Mutations in a minibinder against a STAS/SEC14 domain protein

The target was a STAS/SEC14 domain-containing protein from Dechloromonas agitata.

Target sequence: MSHFAAHGYYRISWHGDVIKVVVGDLFNREGVEQLVAEIDQAVAQGARTGWGLLLDARQWQGGTPEAFELWLTRLEGWIRAGELRAYSALYAESIQVFPGGTIRDRLTPLLPYFSSPDEAACWQWLGSQGLAVGTAG

Starting binder: SPDVDVDVEVERVRSERGRDAFKLTVTVRHKDPSKPPIPKQSLVLELDGPPEPGDEAEMRAYAERIKALYQ

The two are predicted to dock like this:
Amino acid sequence: MSHFAAHGYYRISWHGDVIKVVVGDLFNREGVEQLVAEIDQAVAQGARTGWGLLLDARQWQGGTPEAFELWLTRLEGWIRAGELRAYSALYAESIQVFPGGTIRDRLTPLLPYFSSPDEAACWQWLGSQGLAVGTAG
Amino acid sequence: SPDVDVDVEVERVRSERGRDAFKLTVTVRHKDPSKPPIPKQSLVLELDGPPEPGDEAEMRAYAERIKALYQ
Repeated sequence: MSHFAAHGYYRISWHGDVIKVVVGDLFNREGVEQLVAEIDQAVAQGARTGWGLLLDARQWQGGTPEAFELWLTRLEGWIRAGELRAYSALYAESIQVFPGGTIRDRLTPLLPYFSSPDEAACWQWLGSQGLAVGTAG
Repeated sequence: SPDVDVDVEVERVRSERGRDAFKLTVTVRHKDPSKPPIPKQSLVLELDGPPEPGDEAEMRAYAERIKALYQ
């Protein structure tokens, strides 16, 4: 089993029914493993029956192929478990190479998906999905 | 990692949605020949608009950054 140092910056915070995940730099599989574990822990601690995700990817620079596949695999797992109910992606306007096309294509058949460079639009859309969008909990 | 050799290839392609894109293919080989082969991995990155001069150079620079994550 190949093990590399974890790469990727992330912070998570709980806002009503929504987990905001800020990501930056380049991710590898090991970095995504750490992120997923922290999301699982936050969800378990909050005892929620369903939640939304705001991915703040404005500082995200991409990742290895296996990082993308792990992230998608875990998202699909949360969706099928009835946990993740809406996904909003906050991308920078100036990204010429758009790594999110694969994510969008995989997710749009599975759950409500919205992307915008405007954070307020992302929050408004998440609220329109019936999620409480409040202060960090 | 000092224990592997890494190669990242860049290829201009059309995505599944019919957009112009680049396919990055990562090959990681153990320097130790007794270890089992690692399957190749690939990622398709769509362009946000029409191809522009410099896109390939930008993509090759991205590939070098990806390669460094296996170090």

Every structure and every effect on binding described here was predicted by computation, not measured.

Step 1. Binder Arg65 to Ala ranked far worse than the starting design, which remained the reference. From the binder's helix, the arginine had rested against target Leu26 and hydrogen-bonded to target Gln61, both in loops. The variant could not be placed reliably on the target, probably because alanine has neither the reach nor the polar tip for those contacts.

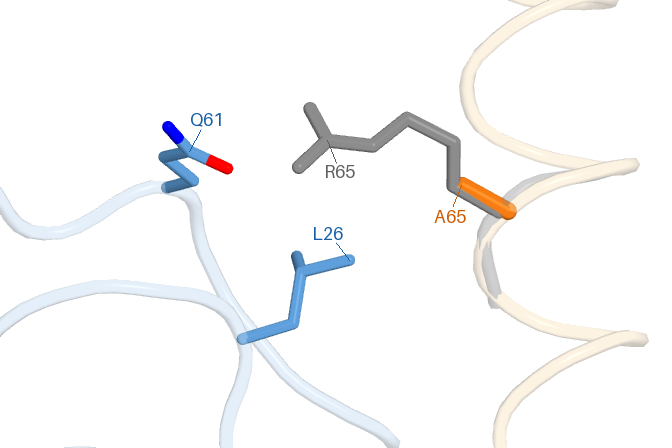
Binder Arg65 to Ala, overlaid on the earlier pose near target Leu26 and Gln61, with the old side chain gray, the new one orange and target residues blue. Only one of the repeated predictions is pictured each time, with dashes for its possible hydrogen bonds; a bond that most other predictions lack is treated as absent in the text.

Step 2. Binder Tyr62 to Pro was expected to hurt greatly and was dropped. This helix tyrosine had lain against target Leu26 and hydrogen-bonded to the backbone of target Gly63. With proline, no dependable binding arrangement emerged. Proline lacks the aromatic ring and hydroxyl, and may also have distorted the helix.

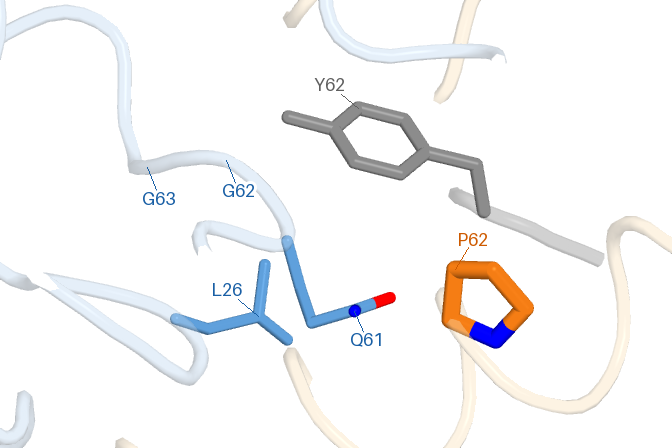
Binder Tyr62 to Pro, with target Leu26, Gln61, Gly62 and Gly63.

Step 3. Binder Leu45 to Phe and Glu58 to Phe together gave a better predicted binder, which became the reference. On the third strand, Leu45 had touched target Val97 and Pro99, whereas Phe45 met target Phe98. In the helix, Glu58 had lacked a lasting partner, whereas Phe58 reached target Gln96. Binder Gln41 also gained contact with target Glu66. The rings plausibly covered this largely nonpolar target loop better, though neither could be credited alone.

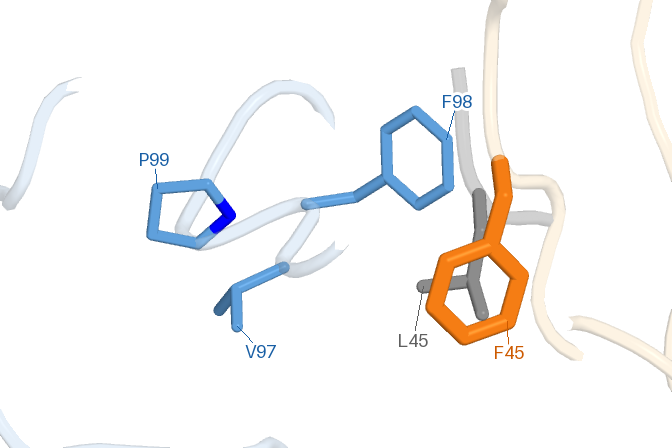
Binder Leu45 to Phe, with target Val97, Phe98 and Pro99.

Step 4. With binder Arg65 to Ser and Tyr70 to Gln, the modelled interaction got much weaker, and the pair was discarded. Arg65 had engaged target Leu26 and Gln61. Tyr70, just past the helix, had contacted target Phe4, Thr64 and Glu66, hydrogen-bonding to the last. The variant's placement was uncertain. Given step 1, losing the arginine might have been enough, so the cost of losing the tyrosine was unclear.

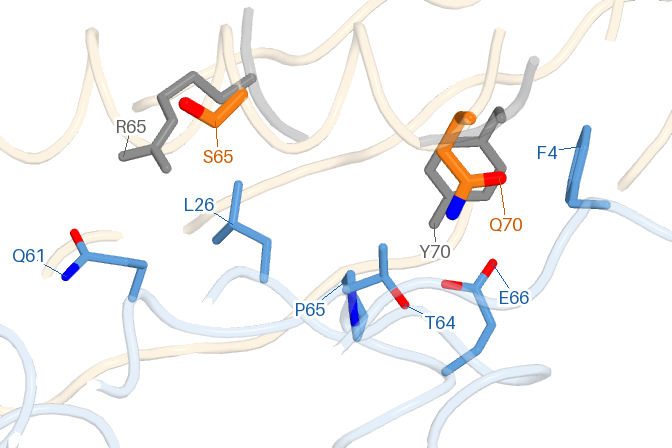
Binder Arg65 to Ser and Tyr70 to Gln, with target Phe4, Leu26, Gln61, Thr64 and Glu66.

Step 5. Binder Glu46 to Met ranked about level with the reference and was not kept. This third-strand glutamate had only grazed target Phe98, and methionine found no consistent partner, although binder Met59 gained contact with Phe98. The side chain at position 46 seemed to contribute little.

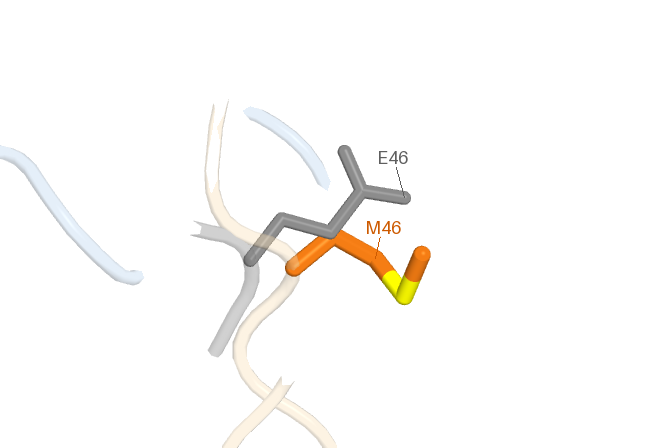
Binder Glu46 to Met, with no target residue near enough to be drawn.

Step 6. Binder Ser42 to Ala with Leu69 to Met made a poorer predicted binder, so the reference stood. Position 42, on the third strand, brushed target Pro65 either way. In the helix, Leu69 had nestled against target His7, Leu26, Asn28 and Thr64; methionine kept these partners, but met Asn28 through a backbone hydrogen bond instead. Elsewhere, binder Leu24 lost target Pro65, and binder Glu46 came near the like-charged target Asp105. These shifts may have mattered, but the two mutations were not separated.

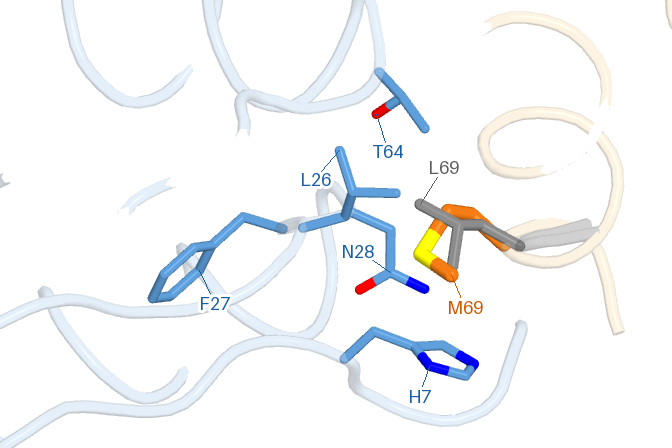
Binder Leu69 to Met, with target His7, Leu26, Asn28 and Thr64.

Step 7. Binder Leu47 to Ile and Phe58 to Gln left the modelled interaction essentially unchanged, and neither was adopted. Loop position 47 had no persistent target contact with either residue. Phe58 had leaned on target Gln96, while glutamine only skimmed target Val97. This suggested that the ring at 58 was dispensable and that Phe45 might have mattered more in step 3, though the accompanying mutation left that uncertain.

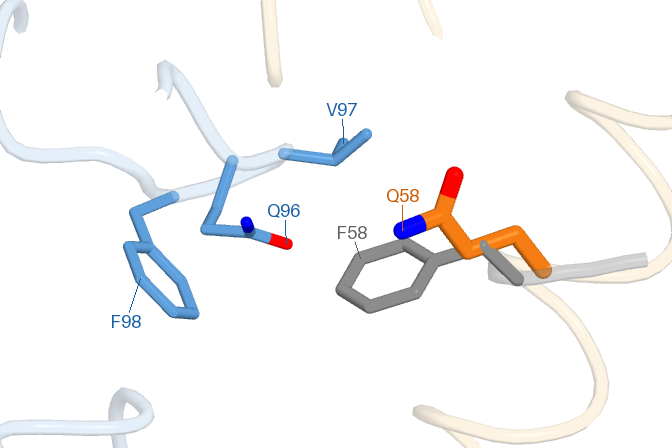
Binder Phe58 to Gln, with target Gln96, Val97 and Phe98.

Step 8. Binder Arg17 to Gly combined with Tyr70 to Ile ranked far worse and was set aside. In the reference, loop residue Arg17 had sat near the like-charged target Arg104; glycine had no lasting contact. Ile70 exchanged the tyrosine's contacts with target Phe4 and Glu66, including the hydrogen bond, for target His7 and Leu26, while keeping Thr64. The binder shifted on the target: its Ser1 and Val4 left target Phe4, and its Leu69 left target Asn28. The tyrosine may have held the original orientation, although glycine could also have loosened its own loop.

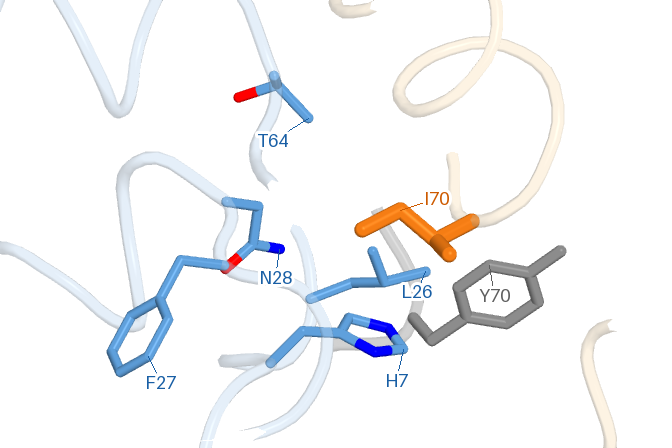
Binder Tyr70 to Ile, with the old binder overlaid on the new pose near target His7, Leu26, Asn28 and Thr64.

Step 9. Binder Leu69 to Lys was expected to hurt severely, and leucine stayed. It had fitted among target His7, Leu26, Asn28 and Thr64, whereas the lysine variant had no well-defined position on the target. A charged group was probably costly in this snug site, where it would have to give up surrounding water.

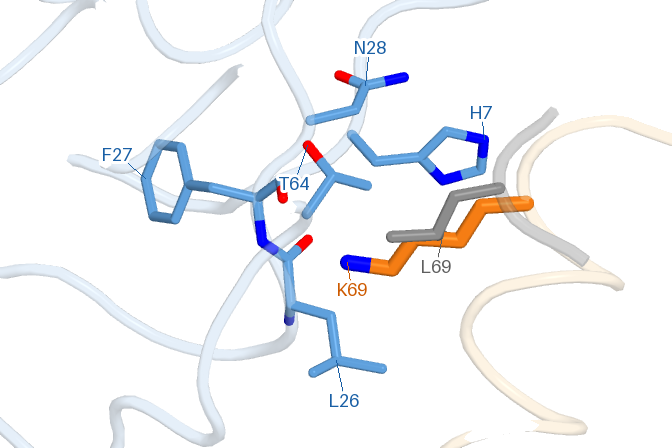
Binder Leu69 to Lys, overlaid on the earlier pose near target His7, Leu26, Asn28 and Thr64.

Step 10. Binder Val4 to Phe strengthened the modelled interaction and was carried forward as the new reference. On the first strand, valine had touched only target Phe4. The larger ring kept that contact and reached target His3 too, while binder Tyr62 lost contact with target Leu26. Broader coverage of the target's aromatic N-terminal loop was a possible explanation.

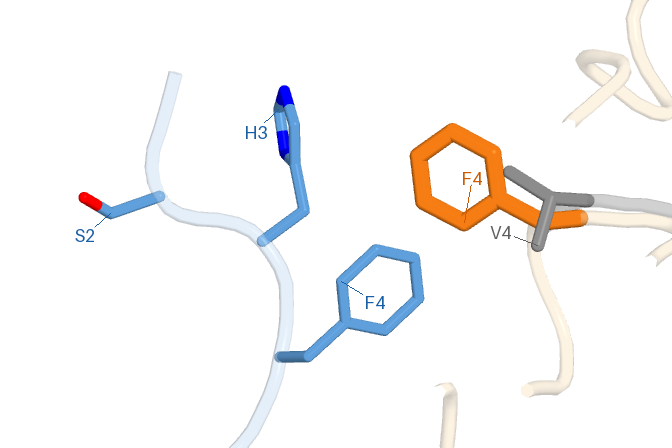
Binder Val4 to Phe, with target Ser2, His3 and Phe4.

Step 11. Binder Leu69 to Gln produced a much poorer predicted binder and was not retained. Leucine had contacted target His7, Leu26, Asn28 and Thr64, with a backbone hydrogen bond to Asn28. No reliable complex was obtained with glutamine. Since it is uncharged, this result and step 9 together pointed to a need for a nonpolar side chain, beyond simply avoiding charge.

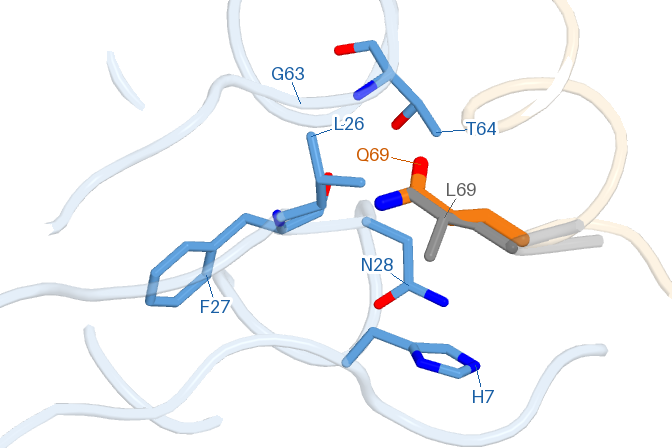
Binder Leu69 to Gln, overlaid on the earlier pose near target His7, Leu26, Asn28 and Thr64.

Step 12. Binder Arg17 to Leu was expected to make little difference, so the reference was unchanged. Here the arginine had formed a salt bridge with Asp105 in a target helix, and leucine made no regular contact. The bridge therefore seemed expendable, perhaps because water competed for both charges. This made Tyr70 the likelier source of the loss in step 8, without excluding an effect peculiar to glycine.

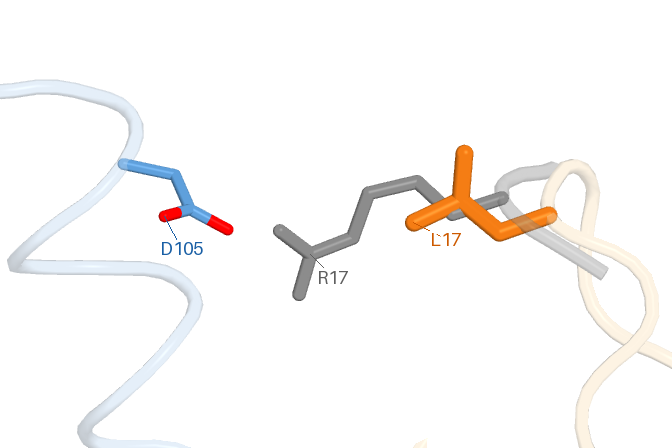
Binder Arg17 to Leu, with target Asp105.

Step 13. Binder Arg65 to Leu ranked far below the reference and was dropped. The arginine had again lain along target Leu26 and hydrogen-bonded to target Gln61, and without it the binding geometry was unresolved. Leucine offered nonpolar bulk, yet fared badly as alanine and serine had, suggesting that the site needed arginine's length and hydrogen-bonding tip.

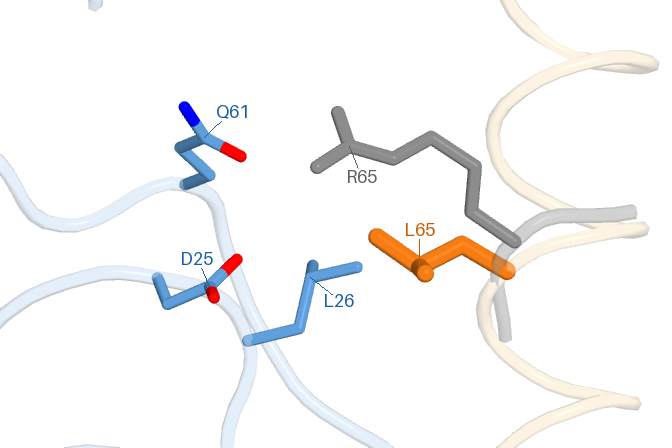
Binder Arg65 to Leu, overlaid on the earlier pose near target Asp25, Leu26 and Gln61.

Step 14. After binder Tyr62 to Thr, the modelled interaction was far weaker, and tyrosine was kept. Its ring had covered target Gly62 while it hydrogen-bonded to the backbone of target Gly63. The threonine variant could not be positioned with any certainty. Threonine has a hydroxyl but is much shorter, so this result and the proline one both suggested a need for a long, flat side chain that could reach the glycine backbone.

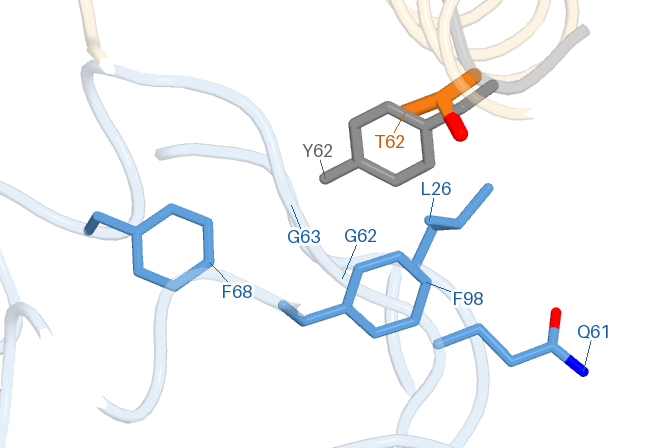
Binder Tyr62 to Thr, overlaid on the earlier pose near target Leu26, Gln61, Gly62 and Gly63.

Step 15. Binder Leu24 to Ala gave a far poorer predicted binder, which was discarded. From the second strand, leucine had reached Pro65 in a target helix; alanine fell short. Binder Tyr62 also moved from target Gly62 to target Leu26. Shortening the side chain probably removed nonpolar cover from the proline ring and may have disturbed the binder's own packing.

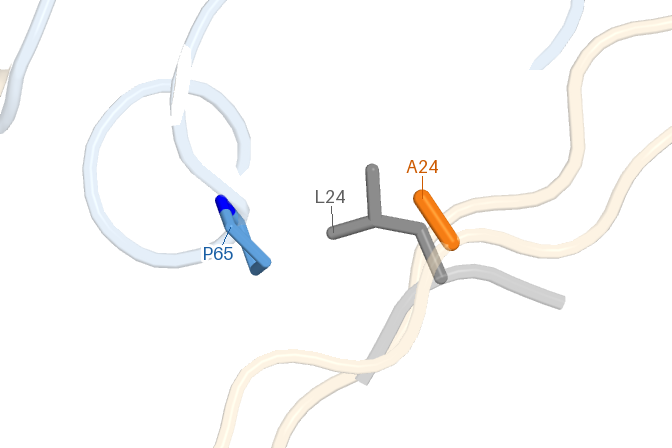
Binder Leu24 to Ala, with target Pro65.

Step 16. Binder Gln41 to Glu was expected to help, and the variant became the reference. This third-strand position touched target Pro65 and Glu66 both before and after. The contacts did not explain the gain, particularly as the mutation put a negative charge beside a target glutamate.

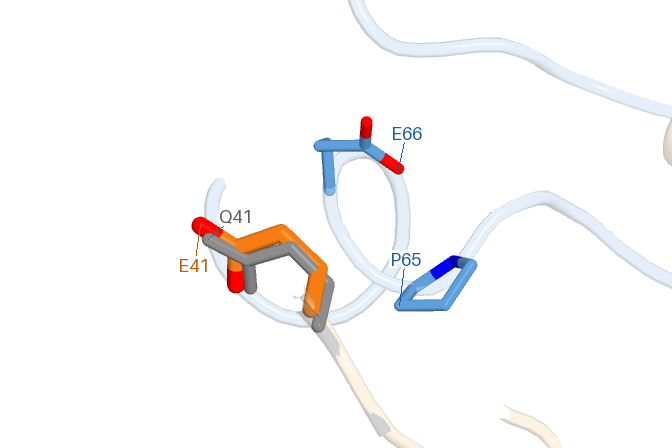
Binder Gln41 to Glu, with target Pro65 and Glu66.

Step 17. Binder Leu24 to Gly ranked worse and was not taken forward. As with alanine, the contact with target Pro65 disappeared, supporting a need for nonpolar bulk here. The contacts did not show why the penalty was smaller than with alanine, and the two were compared with different references.

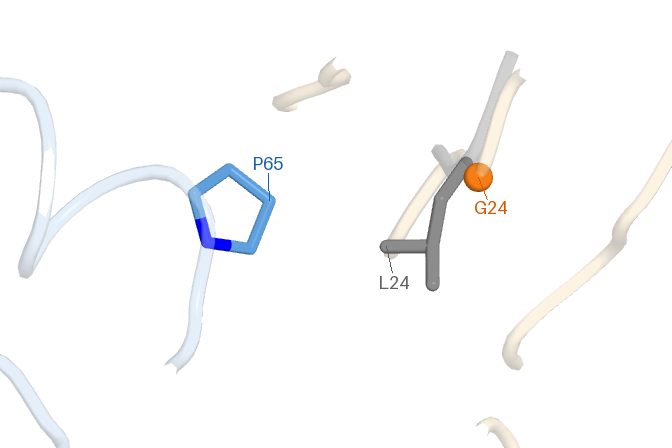
Binder Leu24 to Gly, with target Pro65.

Step 18. Binder Phe4 to Val ranked about the same as the reference, which kept its phenylalanine. Valine retained contact with target Phe4 but lost target His3. Undoing step 10 thus had no clear cost, so the ring's advantage was either uncertain or dependent on the rest of the design, which now included Glu41.

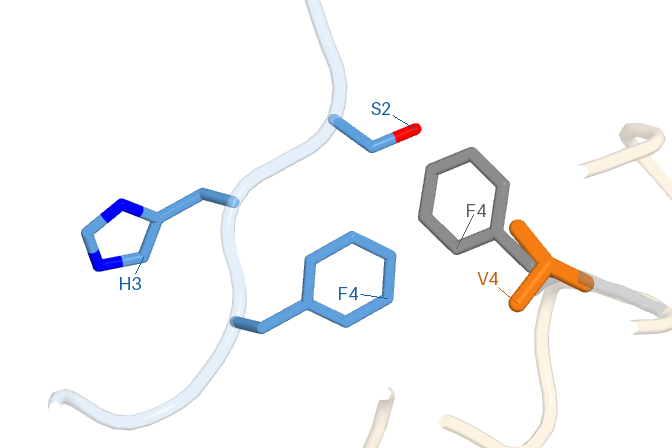
Binder Phe4 to Val, with target Ser2, His3 and Phe4.

The best design overall was the reference from step 16, carrying Val4 to Phe, Gln41 to Glu, Leu45 to Phe and Glu58 to Phe. It ranked far better than the starting design, and its interface was predicted with confidence.

Final binder: SPDFDVDVEVERVRSERGRDAFKLTVTVRHKDPSKPPIPKESLVFELDGPPEPGDEAFMRAYAERIKALYQ

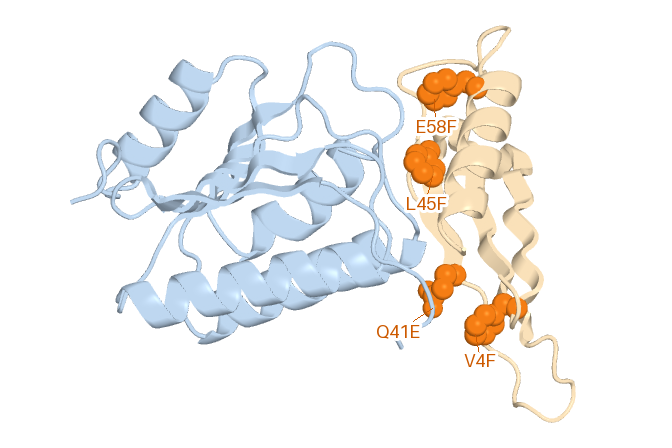
The whole final complex, with the target pale blue, the binder pale orange and the side chains that differ from the start as orange spheres.

For this target, the predictions favored an interface carried by the binder's helix. They favored tyrosine at 62 to reach the backbone of target Gly62 and Gly63, arginine at 65 to span target Leu26 and Gln61, and nonpolar leucine at 69 among target His7, Leu26, Asn28 and Thr64. Tyrosine at 70, bridging target Phe4 and Glu66, also appeared important, although it was never changed alone.

On the binder's strands, the predictions favored a bulky nonpolar residue at 24 against target Pro65, which binder Val26 and Leu43 also touched but were never varied. Glutamate at 41 was preferred for reasons that stayed unclear. The phenylalanines at 45 and 58 were favored as a pair, ending up against target Pro99 and Val97 respectively, with less support for the ring at 58. Position 4 accepted valine or phenylalanine beside target Phe4, and positions 17, 46 and 47 tolerated at least some substitution.

The predictions argued against shortening binder residues 24, 62 or 65, placing a polar or charged side chain at 69, or giving up the tyrosine at 70 without testing that change alone.